User: The target is an ATP-binding sugar transporter from pro-phage family protein, from Lysobacter.

Target sequence: MTSPFENMDDVLFETLGVVARIERDGGHTVRSLIMVRDGVERLGEFQQVIGRARHVVARNSEWVFRRGDEVTLDGRTQSVETLVRDDGLINEAILHG

Starting antibody Fv: VH: QVQLQESGAELMKPGASVKLSCKTSGYSLKHVIVEWLKQRPGHGLEWVGEILLNYGDPKYNEKFKGRATFTADTSSNMAYMQLSSLTTEDSAIYYCARIDFSFNRLMYYWGQGTSVTVSS VL: DIVMTQSPSSLSVSAGEKVTLSCKSSQSLLYGDGEYNYLAWYQQKPGQAPKLLIYGASIRGSGVPDRFTGSGSGTDFTLTISSVQAEDLAVYYCQNEDFGSQTFGAGTKLELK

The two are predicted to dock like this:
């Protein structure tokens, strides 16, 4: 039986998600339905804004991002810099490149 | 309901090019992948490649390197495969198949196949 | 590239028997640190297009009878038909969902005695 939160996340990804190709360790490329957040503020060690980056979000049941994962969207490939949130149902990572 | 309609049978000569089409209808095409597969008698299924309809972003099986080209026209819900430099080994049934992402499920819908016959 | 190896290549059984088909991948299909195995099973009856039976190694496709069960994880996968029916005469293919490598096994042909 699926929890209400899992069902809500599925509807959200179906509505707002995009299909991306994700490659790990130079070999395996999979297709994943993810969400994209552009222009997210980057914070320095003193909580100051030092720039803006793209974030990507995936359901943990499908993919948990790791540093170095290569994400290709619209023909452009970017690498996961770090995982910035993981609540056990969804995870969010910051991209660079 | 999702349906795929493939183009009709093709009789070709060696060295020619063929362009196969696949029209898909039904749900929103935002999350759609069209895959192309080849099946010769006795050789099973062989992946030719795929294209993400929203992006027009193709990926090809290395065995078809430089000979297969995928395109898509999302305004008409069409995907195309062009295969060049045909040989008799390209005689096969070619399928298009559709993957929809829906609530964390991968669903394949298949066309009925297009027969391509290459003979001199 | 990932190689998908199916066994046996063909199998002849009586109606009502239980059959087990094997699919092995040369590398793990449990990607992304999740619980999803990128492995599907297809049934192709004579003269027809393939039909999805199982995805995610164990999840039945729409309209697939309960007698079809997928199991396994990582590199070793099994399709089980608990009581073979006459309409199950087909070739069964496993597929890894990683594009850019060998996608399908060579198939297992199921015949009824």
């Amino acid at each position: 039986m699926t929890s209400p939160f899992e069902n809500m996340d599925d509807v959200l990804f179906e509505t707002l998600g995009v299909v991306a190709r994700i490659e790990r360790d130079g070999g395996h490329t999979v297709r994943s339905l993810i969400m994209v957040r552009d222009g997210v503020e980057r914070l320095g060690e003193f909580q100051q804004v030092i720039g803006r980056a793209r974030h990507v979000v995936a359901r943990n049941s499908e993919w948990v991002f790791r540093r170095g994962d290569e994400v290709t969207l619209d023909g452009r490939t970017q690498s996961v810099e770090t995982l910035v949130r993981d609540d056990g149902l969804i995870n969010e990572a910051i991209l660079h490149g | 309901q999702v349906q795929l309609q493939e183009s009709g049978a093709e009789l070709m000569k060696p060295g020619a090019s063929v362009k196969l089409s696949c029209k898909t209808s039904g749900y929103s095409l935002k999350h759609v992948i069209v895959e192309w597969l080849k099946q010769r008698p006795g050789h099973g299924l062989e992946w030719v490649g795929e294209i993400l309809l929203n992006y027009g972003d193709p990926k090809y099986n290395e065995k078809f390197k430089g000979r297969a080209t995928f395109t898509a026209d999302t305004s008409s819900n069409m995907a195309y495969m062009q295969l060049s430099s045909l040989t008799t080994e390209d005689s096969a049934i070619y399928y298009c198949a559709r993957i929809d992402f829906s609530f964390n499920r991968l669903m394949y819908y298949w066309g009925q196949g297009t027969s391509v016959t290459v003979s001199s | 590239d990932i190689v998908m190896t199916q066994s046996p290549s063909s199998l002849s059984v009586s109606a009502g028997e239980k059959v087990t088909l094997s699919c092995k991948s040369s590398q793990s299909l449990l990607y992304g640190d999740g619980e999803y195995n990128y492995l599907a099973w297809y049934q192709q009856k004579p003269g027809q297009a393939p039909k999805l039976l199982i995805y995610g190694a164990s999840i039945r496709g729409s309209g697939v009878p309960d007698r079809f069960t997928g199991s396994g994880s990582g590199t070793d996968f099994t399709l089980t038909i608990s009581s073979v029916q006459a309409e199950d005469l087909a070739v069964y293919y496993c597929q890894n969902e990683d594009f850019g490598s060998q996608t399908f096994g060579a198939g297992t042909k199921l015949e009824l005695k």

Expert: All structures and binding effects described here come from prediction rather than measurement.

User: With the heavy chain (HC) and light chain (LC) each numbered sequentially, what does HC F103P do?

Expert: HC F103, in CDR-H3, rests against target D10. The mutant comes out about level in the prediction, so the starting design remains the parent sequence. Proline touches target D10, F13, E14, L33 and R59, and HC N104 gains a hydrogen bond to target D10, but HC F101 loses target L33. The gains and loss may cancel.

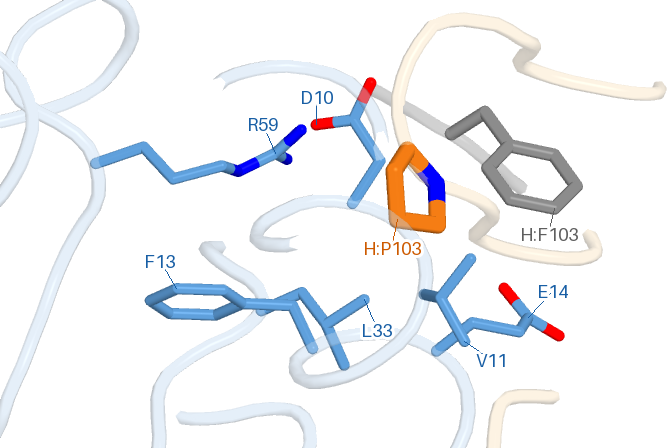
HC F103P near target D10, F13, E14, L33 and R59, with the old side chain gray, the new one orange and target residues blue. In every panel, a dashed line is a polar contact in that particular model; the text follows the consensus of the predictions, so the two can differ.

User: What about HC K30R with LC F99L?

Expert: HC K30, in CDR-H1, hydrogen-bonds to the target's T15 backbone, while LC F99, in CDR-L3, contacts target R21, T29, V30 and R31. The pair is expected to help and becomes the parent sequence. Arginine keeps the same bond. Leucine touches target T29 and R31 and forms a backbone-to-backbone hydrogen bond with T29, while HC L52 meets target R21 and HC K59 meets target T29. The loops may sit more snugly, but neither mutation can be credited alone.

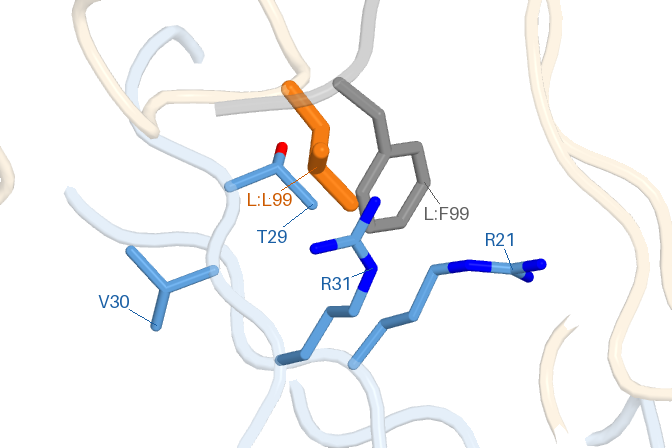
LC F99L beside target R21, T29, V30 and R31.

User: How does HC D57Y fare?

Expert: HC D57, in CDR-H2, holds target R21 through a salt bridge and a hydrogen bond from its own backbone. Predicted binding hardly moves, and the mutation is not kept. Tyrosine preserves the backbone bond and lies against target R21, T72 and G75, perhaps making up for the lost charge pair.

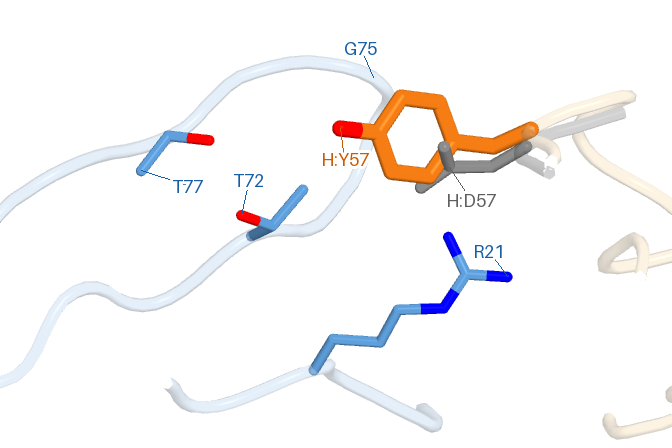
HC D57Y with target R21, T72, G75 and T77.

User: And HC L52Q, in the same loop?

Expert: HC L52 leans on target R21. Glutamine is expected neither to help nor to hurt, so leucine stays. The polar side chain only grazes target R21 and D74, and HC K59 loses its contact with target R21, suggesting that this packing contributes little.

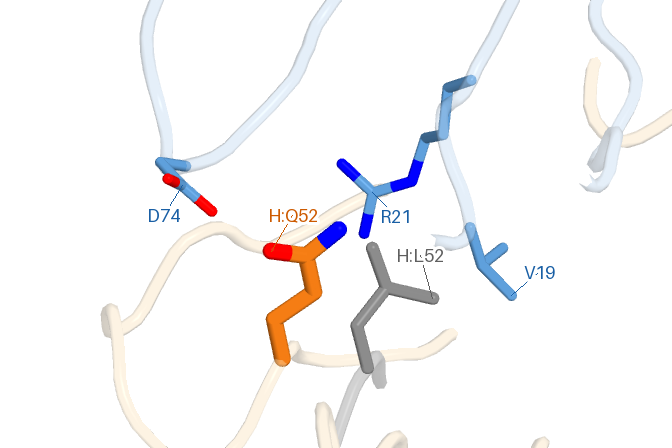
HC L52Q among target V19, R21 and D74.

User: What happens with LC Y38I/G100E?

Expert: LC Y38, in CDR-L1, contacts target V30 and W63 and hydrogen-bonds to the E62 backbone. LC G100, in CDR-L3, just brushes target G27 and T29. The prediction is roughly a tie, and neither mutation is kept. Isoleucine touches target H28 instead, and glutamate sits near the like charge of target E23. New contacts elsewhere, including a hydrogen bond from the LC S28 backbone to target H28, may offset any repulsion.

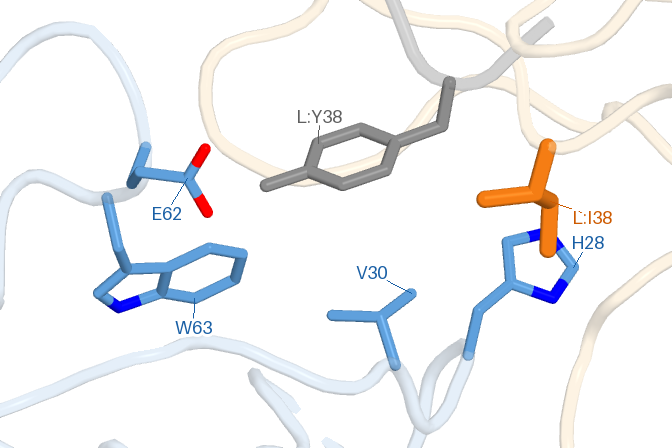
LC Y38I with target H28, V30, E62 and W63.

User: What about HC Y55N with LC D33S?

Expert: HC Y55, in CDR-H2, lies against target D74. LC D33, in CDR-L1, forms salt bridges with target R24 and R66 and touches V64. No clear change is predicted, so the parent sequence stands. Asparagine hydrogen-bonds to target D74, while serine only skims target R24, E62, W63 and V64. Either the new bond compensates or those salt bridges are worth little.

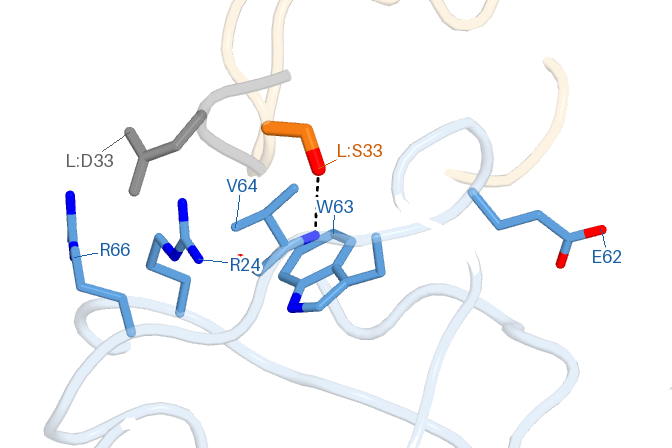
LC D33S near target R24, E62, W63, V64 and R66.

User: What does HC F101H do?

Expert: HC F101, in CDR-H3, sits against target V19 and R31. Histidine comes out about even in the prediction and is not adopted. It touches target V19 and L33 and hydrogen-bonds to E62, while HC R30 loses its bond to target T15. A more polar ring apparently serves about as well here.

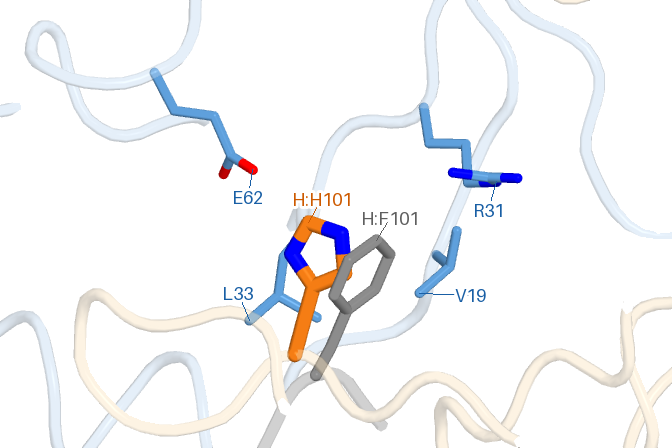
HC F101H among target V19, R31, L33 and E62.

User: And HC P58E?

Expert: HC P58, in CDR-H2, makes only glancing contact with target R21. The mutation is expected to make little difference, so proline stays. Glutamate could in principle pair with that arginine, but it too hardly reaches it, which probably explains the result.

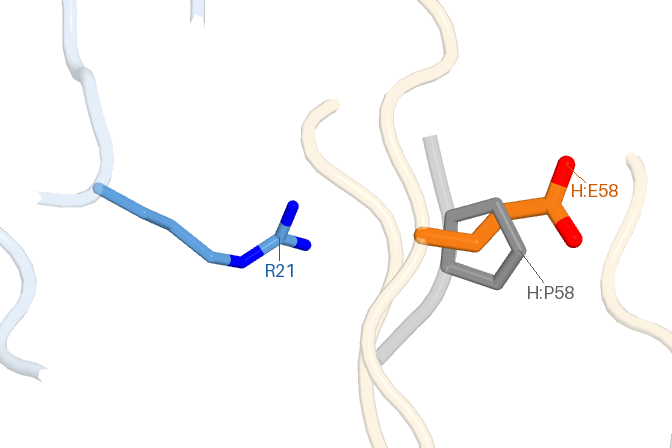
HC P58E beside target R21.

User: How about HC R30A with LC G100S?

Expert: HC R30 hydrogen-bonds to the target's T15 backbone, and LC G100 lightly touches target G27 and T29. This mutant roughly matches the parent sequence in the prediction and is set aside. Alanine has no stable target contact, whereas serine hydrogen-bonds to both the backbone and side chain of target T29. One site's gain may balance the other's loss.

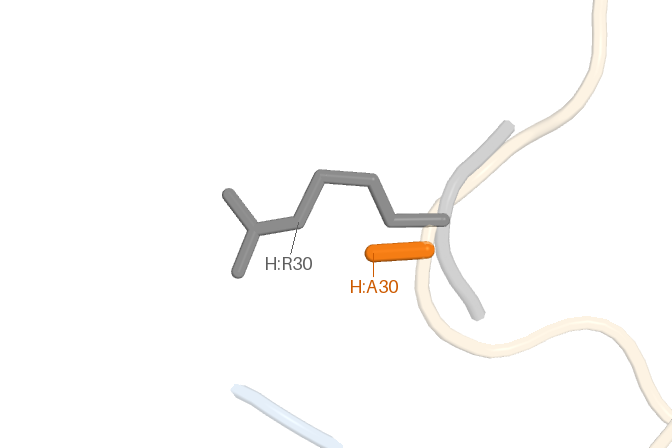
HC R30A, with the old binder laid onto the new pose and no target residue near enough to draw.

User: What does HC N54L do?

Expert: HC N54, in CDR-H2, has no consistent contact with the target. Leucine comes out ahead in the prediction and joins the parent sequence. It settles against target V18, and covering that hydrophobic side chain is a plausible source of the gain. Its surroundings also shift: HC R30 hydrogen-bonds to the target's L16 backbone and the HC P58 backbone to target R21, although HC D57 approaches the like charge of target D74.

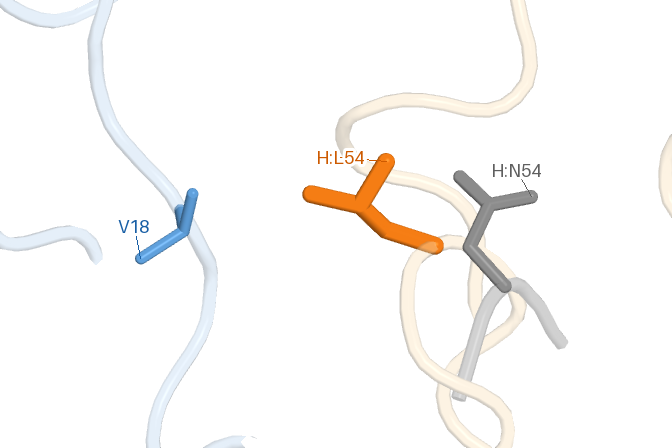
HC N54L beside target V18.

User: And LC G34P?

Expert: LC G34, in CDR-L1, makes no lasting contact with the target. Proline is expected to help, and it is carried forward. It rests on target S61, while LC Y31 gains contact with target G27 and a hydrogen bond to the R24 backbone. HC R30 also reaches target V18, though some HC hydrogen bonds disappear. Proline is far less flexible than glycine, so it may steady the loop as well as add contact.

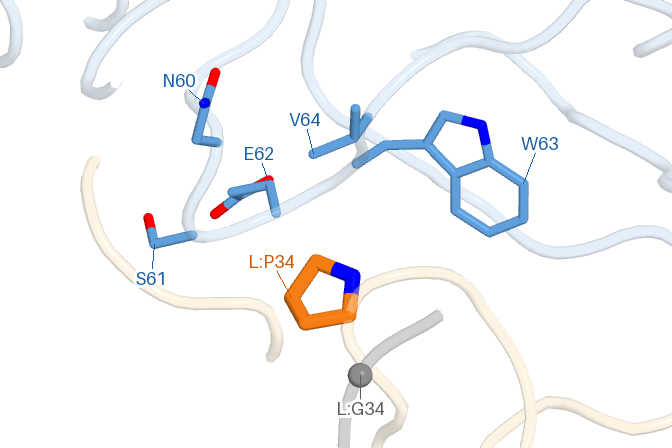
LC G34P along target N60, S61, E62, W63 and V64.

User: What does HC F103P do in this parent sequence?

Expert: HC F103 now touches target D10 and E14. The predicted effect is again neutral, and phenylalanine stays. Proline contacts target L33 and E62 instead, and LC P34 also picks up target E62. This looks like an exchange of similarly useful contacts.

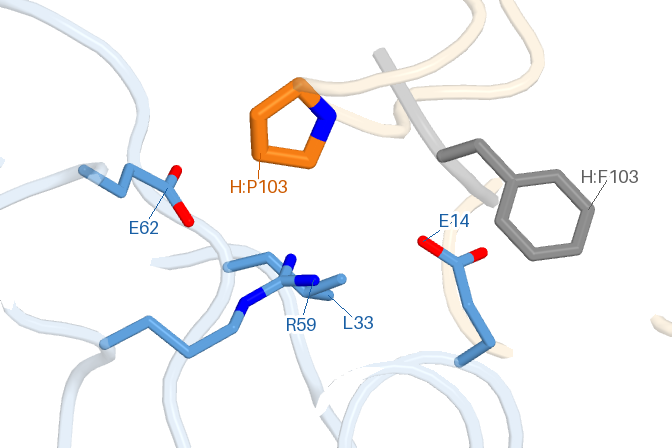
HC F103P near target E14, L33, R59 and E62, with the old binder laid onto the new pose.

User: What about HC S102T with LC Y31E?

Expert: HC S102, in CDR-H3, grazes target E14. LC Y31, in CDR-L1, lies across target G27, H28 and V30 and hydrogen-bonds to the R24 and H28 backbones. The mutant comes out far behind in the prediction and is dropped. Threonine sits more firmly on target E14. Glutamate keeps the contacts with target G27 and H28 but loses V30 and the R24 bond. Removing the ring may be costly, though this pair cannot separate the two mutations.

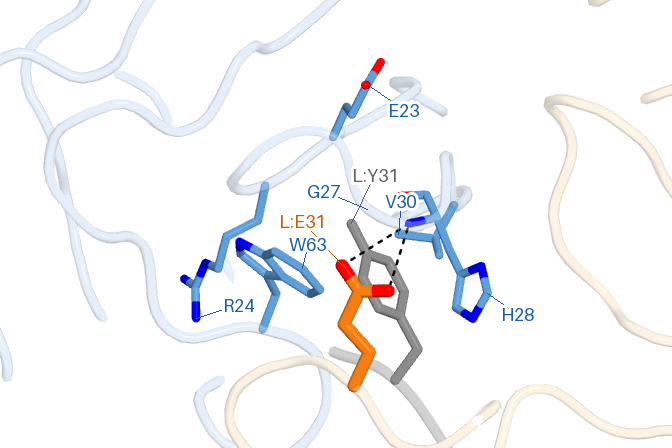
LC Y31E, from the mutant with HC S102T, near target R24, G27, H28 and V30.

User: And HC Y55F with LC Y31E?

Expert: HC Y55 touches target D74, and LC Y31 has the same hold on target R24, G27, H28 and V30. This combination is expected to hurt, though less severely, and the parent sequence is retained. Phenylalanine contacts target V18, L73 and D74, while glutamate again gives up target V30 and the R24 bond. The added hydrophobic contact might cushion that loss.

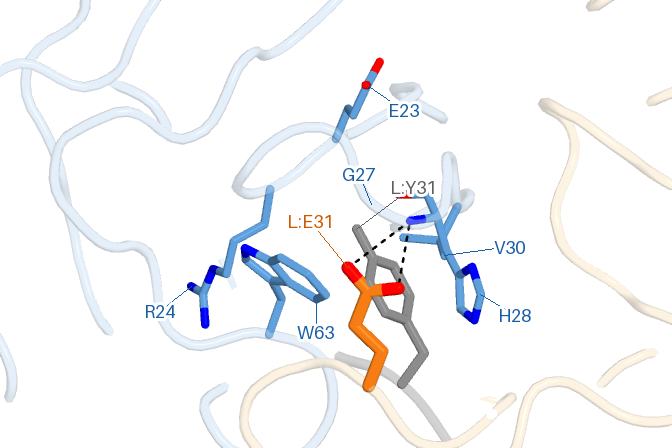
LC Y31E, from the mutant with HC Y55F, near target R24, G27, H28 and V30.

User: What does LC Y31E do alone?

Expert: LC Y31 again starts out covering target G27, H28 and V30, with bonds to the R24 and H28 backbones. By itself the mutation is expected to hurt badly, so tyrosine stays. Glutamate retains only its packing against target H28, and HC R30 loses target V18, as in both double mutants. This mutation is therefore enough for a large predicted loss, probably because a charged, flexible side chain cannot replace a broad ring on this surface.

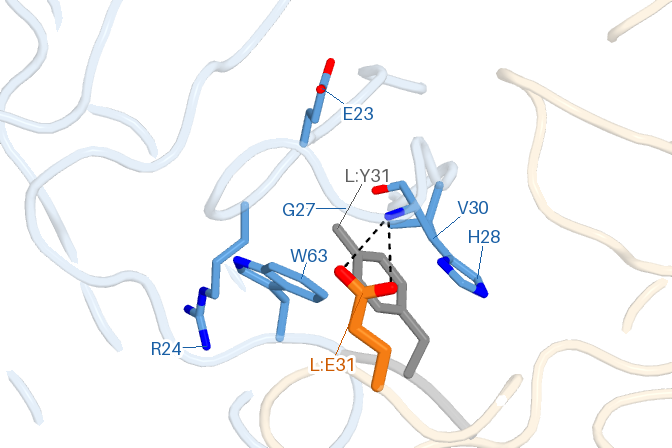
LC Y31E alone, with target E23, R24, G27, H28, V30 and W63.

User: How about its neighbor, LC G32K?

Expert: LC G32 scarcely reaches target W63. Lysine leaves predicted binding about where it was and is not kept. Its backbone hydrogen-bonds to target R24, while LC Y31 loses target G27 and its bonds to the R24 and H28 backbones. Contacts regained by the HC may compensate, or the tyrosine's remaining packing may matter more than those bonds.

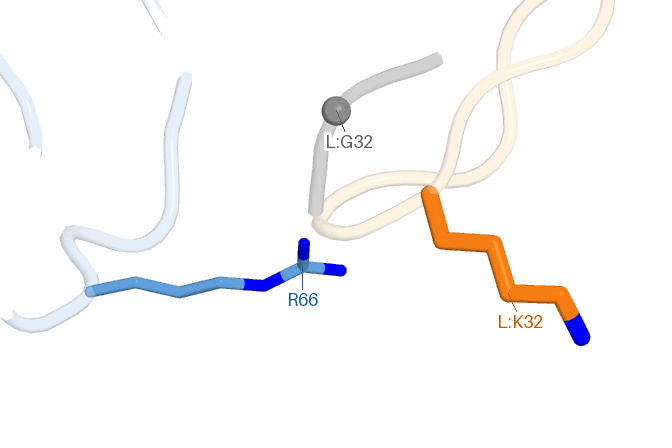
LC G32K with target R66, the old binder laid onto the new pose.

User: And HC Y55F alone?

Expert: HC Y55 rests against target D74. The mutant comes out level in the prediction, leaving the parent sequence unchanged. Phenylalanine adds contact with target V18 and L73, and HC D57 hydrogen-bonds to the target's D74 backbone. The hydroxyl seems dispensable, but the contacts do not explain why these additions bring no clear gain.

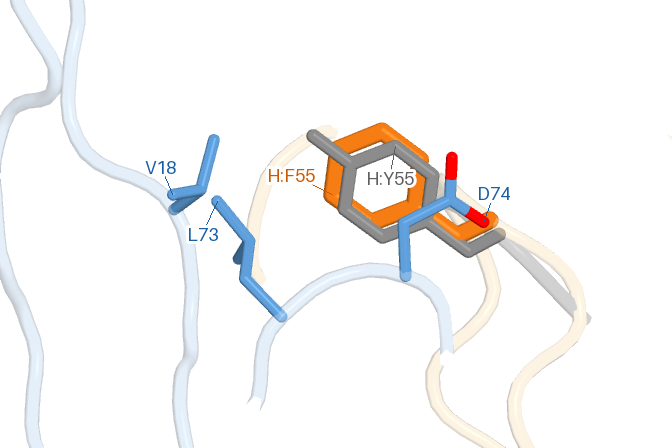
HC Y55F against target V18, L73 and D74.

User: Which design is best overall?

Expert: The one carrying HC K30R/N54L and LC G34P/F99L, which comes out far ahead of the start in the prediction and has a confidently modelled interface.

Final sequence: VH: QVQLQESGAELMKPGASVKLSCKTSGYSLRHVIVEWLKQRPGHGLEWVGEILLLYGDPKYNEKFKGRATFTADTSSNMAYMQLSSLTTEDSAIYYCARIDFSFNRLMYYWGQGTSVTVSS VL: DIVMTQSPSSLSVSAGEKVTLSCKSSQSLLYGDPEYNYLAWYQQKPGQAPKLLIYGASIRGSGVPDRFTGSGSGTDFTLTISSVQAEDLAVYYCQNEDLGSQTFGAGTKLELK

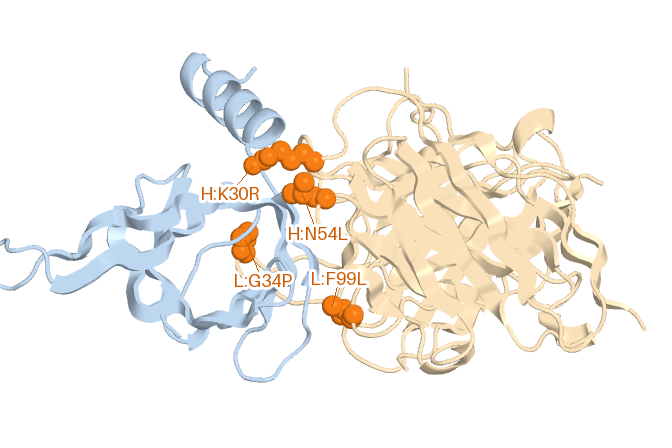
The final complex, with the target pale blue, the binder pale orange and side chains that differ from the start as orange spheres.

User: What does this target want from a binder?

Expert: The predictions favor tyrosine at LC 31, covering target G27, H28 and V30, a hydrophobic leucine at HC 54 against target V18, and a rigid proline at LC 34 beside target S61. The latter two create contact where there was no steady contact before. Arginine at HC 30 and leucine at LC 99 are favored as a pair.

In the final model, the acidic HC E35, HC E50 and LC D98 form salt bridges with target R31, and HC E50 also pairs with target R21, though no mutant tests these positions. HC I33, HC L52 and the ring at HC 101 cover target V19. HC 52, 55, 57, 58, 101 and 103 tolerate the replacements tried without clear benefit, so extra contacts alone do not ensure better predicted binding. The change the predictions most clearly disfavor is replacing the aromatic ring at LC 31 with an acidic glutamate.